# Nanobody design review: hydrogenase maturation protease

The target is a bacterial hydrogenase maturation protease.

Target sequence: METWQLELTAQGYLHLPAALAQRYFPTDLLVVLPQADEIWLVPLRGPAAGGLLLKQRNARGDRSVLIWEALPPATPPGYRSAVWDATNGVLRMSLQPVAEETV

Starting nanobody, numbered sequentially along the chain: QVQLVESGGGLVQPGGSLRLSCAASGFTFSDYFMTWVRQAPGKGPEWIATILPDGNAIYADSTKGRFTISRDNAKNTLYLQMTSLKPEDTALYYCARTNLTFISPESLDYRGPGTQVTVSS

All structures and binding outcomes here come from computation rather than experiment.

## Trial 1

The binder mutations are D31M, N56R and S107F. D31 in CDR1 grazes target A49, N56 in CDR2 grazes target N88, and S107 in CDR3 has no lasting contact.

The variant behaves as an improved binder in prediction and becomes the working design. R56 hydrogen-bonds to the target's P43 backbone and lies against R45 despite their like charges. M31 and F107 only brush target A49 and E69, respectively. Arginine's reach may explain the gain, but its effect is not isolated.

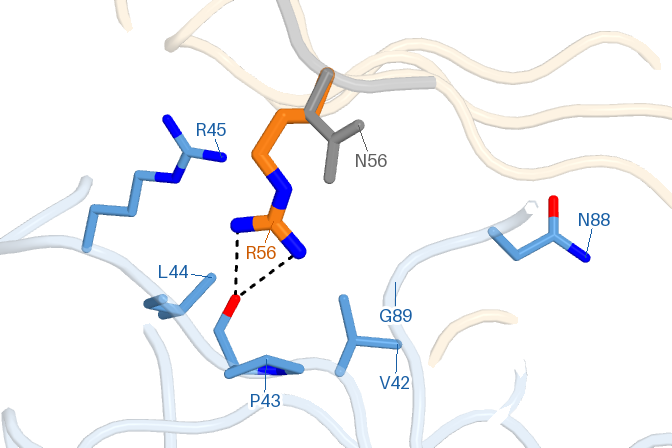
N56R, with the old side chain gray, the new one orange, and target residues including P43, R45 and N88 blue. Dashes in these pictures mark polar contacts in a single prediction; a bond that most other predictions lack is treated as absent in the text.

## Trial 2

M31L, R56E, I58H and F107R revisit those three positions and replace the CDR2 isoleucine resting against target N88.

This binder is a far weaker predicted hit than the working design. No reliable pose emerges, so contacts cannot explain the loss.

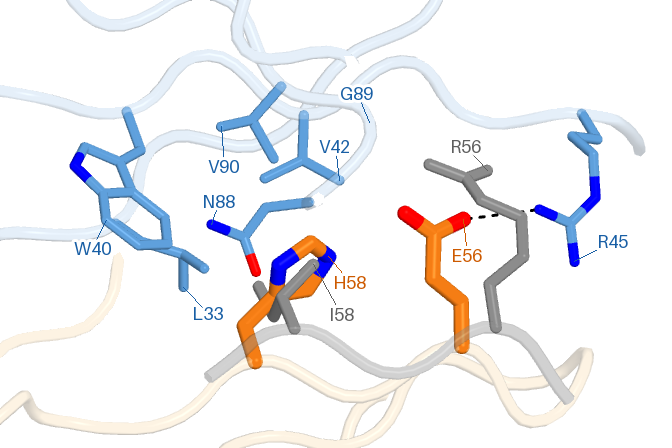
R56E and I58H, with target W40, V42, R45 and N88.

## Trial 3

A57T in CDR2 accompanies L100E, F102Y and E106Q in CDR3. A57 skims target N88, and E106 has no stable partner. L100 touches target A49 and G50 and shares a backbone hydrogen bond with G51, while F102 sits against target V32, E69 and A70.

The takeaway is that predicted binding improves, and all four mutations carry forward. Y102 adds target L52, and F107 settles against target E69. E100 loses leucine's packing but keeps the backbone bond, while T57 and Q106 add no contacts. Binder K64 also no longer sits near the like-charged target R92. Broader aromatic packing and less repulsion may both contribute.

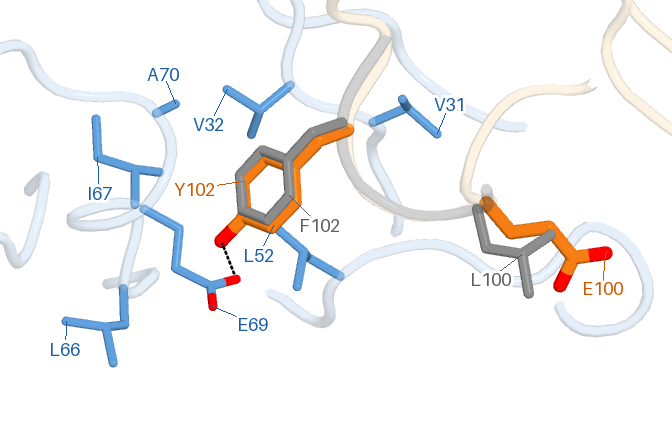
F102Y and L100E, with target V32, L52, E69 and A70.

## Trial 4

F33M changes a CDR1 ring touching target V31 and L44. T101R changes a CDR3 residue that meets target G51 and L52 and bonds backbone to backbone with V32.

The pair seems favorable to predicted binding and enters the working design. M33 retains target V31, and R101 retains target L52 and the V32 bond. Neither gains a partner, so their contacts leave the improvement unexplained.

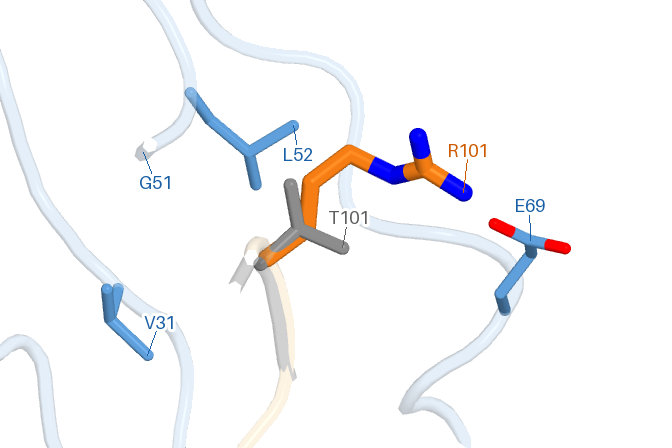
T101R, with target V31, G51, L52 and E69.

## Trial 5

This trial combines M31D, E100G, R101V and Y102V. M31 grazes target A48, while E100 and R101 supply backbone bonds. In the working design, Y102 lies against target V32, L52, E69 and A70 and also hydrogen-bonds to E69.

Binding drops, per the model. Both backbone bonds survive, but V102 reaches only target V32, P34 and A70. D31 has no lasting contact, and F107 leaves target E69. Losing the ring at 102 is a plausible cause.

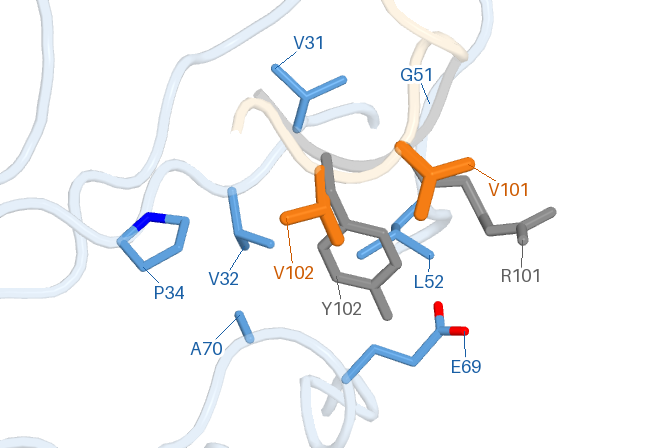
Y102V and R101V, with target V32, P34, L52 and E69.

## Trial 6

Y59V replaces a CDR2 residue whose backbone bonds to target N88, and Y102W enlarges the ring lying between target V32 and E69.

The model says these mutations weaken the interface. V59 preserves its bond, but W102 loses target L52, A70 and the E69 hydrogen bond, and F107 loses its packing. Tryptophan may fit this site less well than a single ring.

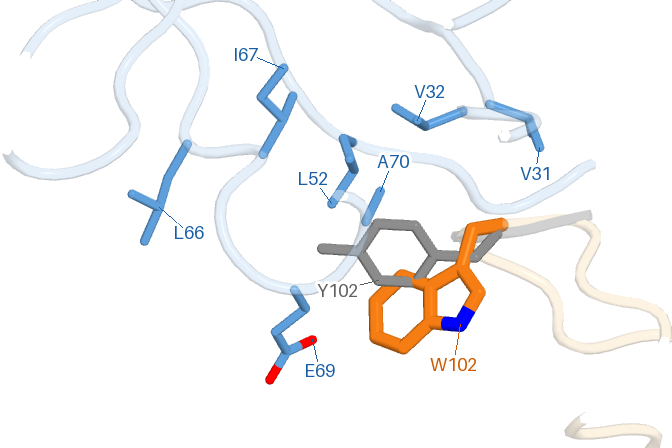
Y102W, with target V32, L52, E69 and A70.

## Trial 7

M33F, P53T and Y102F alter the methionine on target V31, the CDR2 proline on target A49, and the tyrosine bonded to target E69.

In prediction, the variant behaves as roughly equivalent to the working design, which is kept. F102 preserves the packing without the hydrogen bond, and T53 disengages. Meanwhile F33 regains target L44, E100 meets target A49, and R101 forms a salt bridge with target E69. The hydroxyl appears dispensable, although these gains could mask a cost.

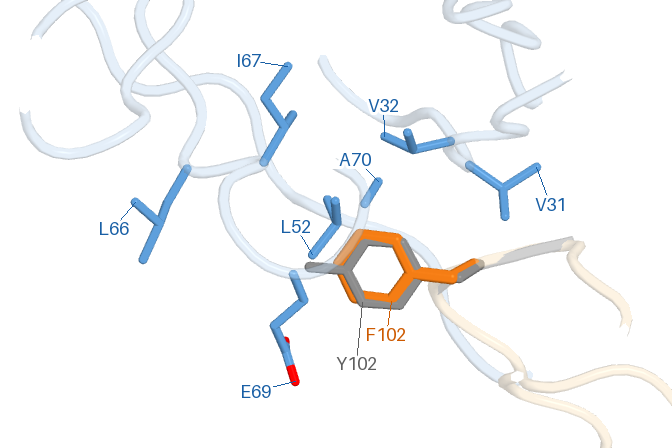
Y102F, with target V32, L52, E69 and A70.

## Trial 8

The mutations are I58Y, Y59S and F107R. I58 nestles among target W40, V42, N88 and V90, Y59 bonds to target N88, and F107 leans on target E69.

The resulting binder is a much weaker predicted hit. Y58 still packs and bonds to the target's N88 backbone, and R107 forms a salt bridge with target E69. However, S59 loses its backbone bond, Y102 leaves target V32, and S104 leaves target P34. The bulkier residue at 58 may disturb how both loops sit.

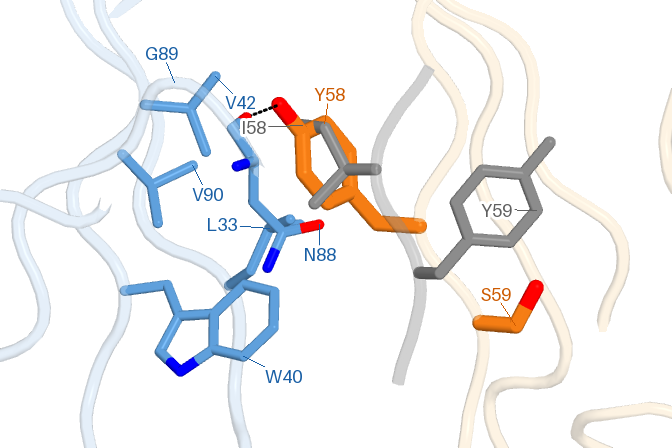
I58Y and Y59S, with target W40, V42, N88 and V90.

## Trial 9

M33G, D54N, R101D and Y102K are tested together. M33 touches target V31, D54 in CDR2 forms a salt bridge with target R45, and R101 and Y102 engage target V32 and L52.

Here the takeaway is that predicted binding deteriorates sharply. The model cannot place the binder reliably, so blaming lost packing and charge pairing is only an inference.

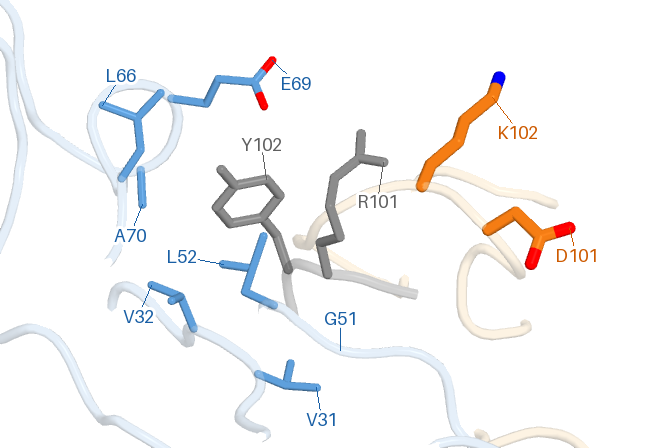
Y102K and R101D laid onto the earlier design's pose, with target V32, L52 and E69.

## Trial 10

M33Y, R56F, S104L and F107N span all three CDRs. The outgoing residues contact target V31, the P43 backbone, P34 and E69, respectively.

The set seems unfavorable to modelled binding. Y33 adds target A49, L104 adds target A70, and F56 trades its hydrogen bond for packing against target V42, R45 and G89. N107 disengages, and Y102 exchanges target A70 and the E69 bond for I67 and a bond to the L66 backbone. The added packing apparently fails to offset these losses.

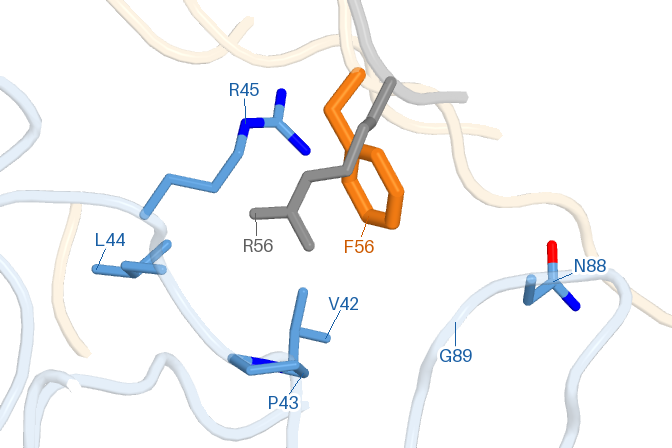
R56F, with target V42, P43, R45 and G89.

## Trial 11

The mutations are M33F, E100F, Q106E and F107Y. M33 contacts target V31, E100 bonds to target G51, Q106 has no steady partner, and F107 rests on target E69.

With these in place, computed binding drops. F33 adds target L44, and F100 adds target A49 and G50. Y107 bonds to the target's E69 backbone instead of packing there, while Y102 loses its hydrogen bond. The rearrangement around target E69 may outweigh the gains.

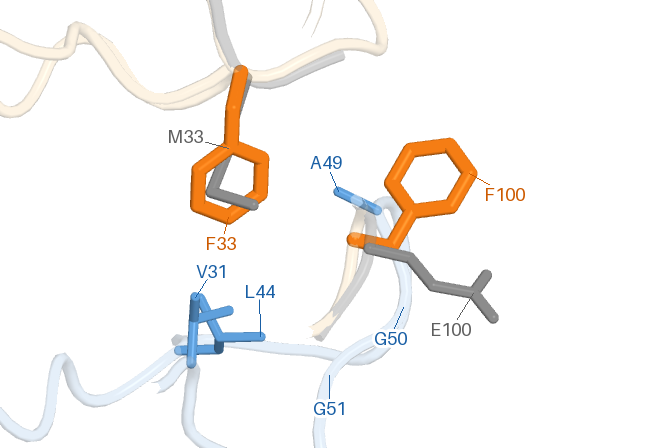
E100F and M33F, with target V31, L44, A49 and G50.

## Trial 12

M33L, R56H, E100D and R101Q change the binder's contact with target V31 and the residues bonded to the target backbone at P43, G51 and V32.

The model says the interface stays about as strong, and the working design is unchanged. L33, D100 and Q101 preserve the existing contacts, while H56 switches to the target's N88 and G89 backbone. CDR1 gains contacts with target A48 and A49, and Y102 loses its hydrogen bond. Positions 100 and 101 probably tolerate these changes because they bond through the main chain.

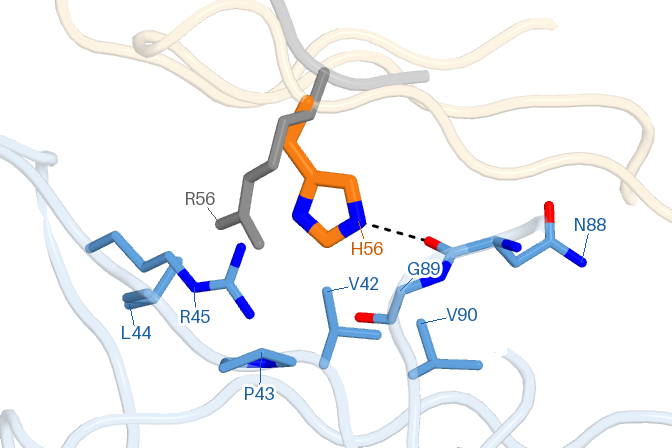
R56H, with target P43, N88 and G89.

## Trial 13

M33L is paired with T57Y. M33 sits against target V31, and T57 skims target N88.

The variant is predicted to behave as a compromised binder. L33 now only brushes target V31, and Y57 gains nothing. Since leucine is tolerated in trial 12, tyrosine may be responsible, although the other mutations there could be compensating.

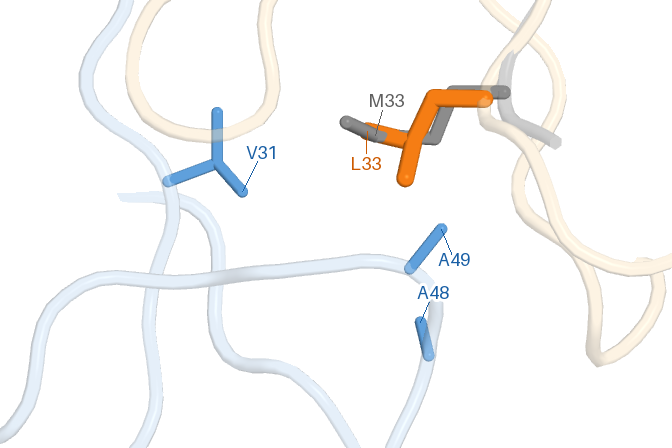
M33L, with target V31, A48 and A49.

## Trial 14

L52V in CDR2 joins R101M, Y102M and I103L. Binder L52 grazes target V42 and L44. R101 and I103 flank the Y102 ring and both bond to the target's V32 backbone, with I103 also touching target V31 and L33.

This binder is a far weaker hit in the model. V52 and L103 preserve their contacts, but M101 loses its backbone bond and M102 retains only target E69. A loosened CDR3 likely outweighs new bonds to target A49 and G89.

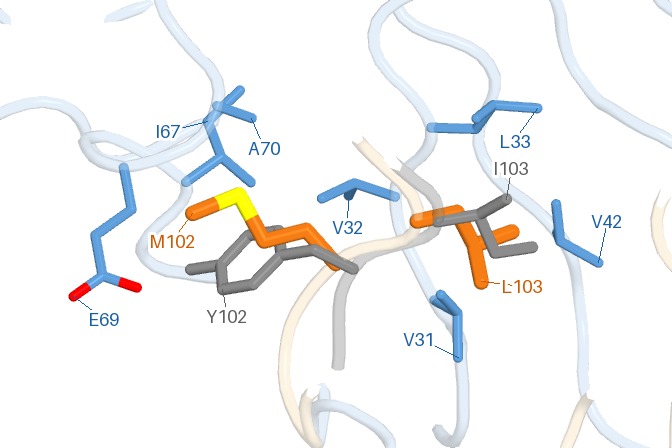
Y102M and I103L, with target V31, V32, L33 and E69.

## Trial 15

E100K and Y102R put positive charges at the position bonded to target G51 and at the ring covering target V32, L52, E69 and A70.

The takeaway is a steep deterioration in predicted binding. K100 bonds to the target's A48 backbone instead, R102 finds no stable partner, and R101 loses target V32 and L52. Arginine seems ill-suited to this largely nonpolar patch, despite the nearby target E69.

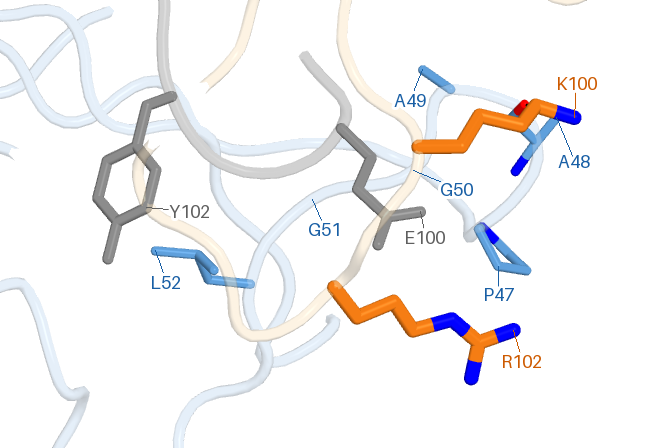
Y102R and E100K, with the old binder laid onto the new pose beside target A48, G51 and L52.

## Trial 16

E100W and Y102R again replace the glutamate bonded to target G51 and the tyrosine bonded to target E69.

The combination seems strongly unfavorable to predicted binding. The pose shifts, with W100 against target V32, P34, L52 and A70 and R102 merely grazing target E69. R101 loses its contacts, and framework W47 leaves target L33. Tryptophan may be taking over the vacated aromatic site and pulling CDR3 out of register.

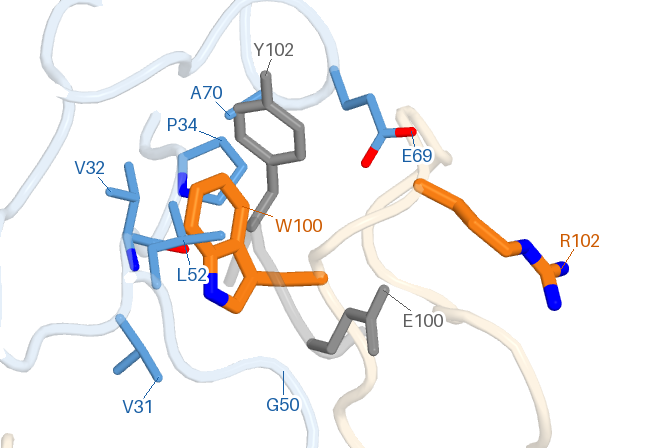
E100W and Y102R, with the old binder laid onto the new pose beside target V32, P34, L52 and A70.

## What the predictions favor

The best design is the one from trial 4, predicted to bind far better than the start, with a confidently modelled interface. It carries D31M, F33M, N56R, A57T, L100E, T101R, F102Y, E106Q and S107F.

Final sequence: QVQLVESGGGLVQPGGSLRLSCAASGFTFSMYMMTWVRQAPGKGPEWIATILPDGRTIYADSTKGRFTISRDNAKNTLYLQMTSLKPEDTALYYCARTNERYISPQFLDYRGPGTQVTVSS

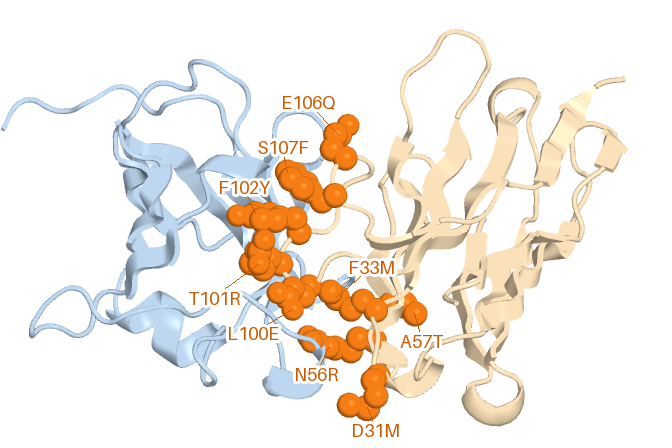
The final complex, with the target pale blue, the binder pale orange, and side chains that differ from the start as orange spheres.

The predictions favor a CDR3 whose backbone pairs with target G51 through position 100 and with target V32 through 101 and 103. Side chains can vary at 100 and 101, whereas 102 does best with tyrosine or phenylalanine. Aliphatic I103 covers target V31 and L33, and aromatic F107 rests on target E69.

Elsewhere, they favor a nonpolar residue at 33, a hydrogen-bond donor such as arginine or histidine at 56, and isoleucine at 58 beside the backbone bond from 59. Binder D54 and D61 pair with target R45 and R92, and W47 covers target L33, Q35 and W40, though none of these three is tested alone.

The predictions argue against charged, aliphatic or oversized residues at 102, and against extra bulk that gains contacts while displacing CDR3. Every trial changes several residues, so these preferences remain inferences.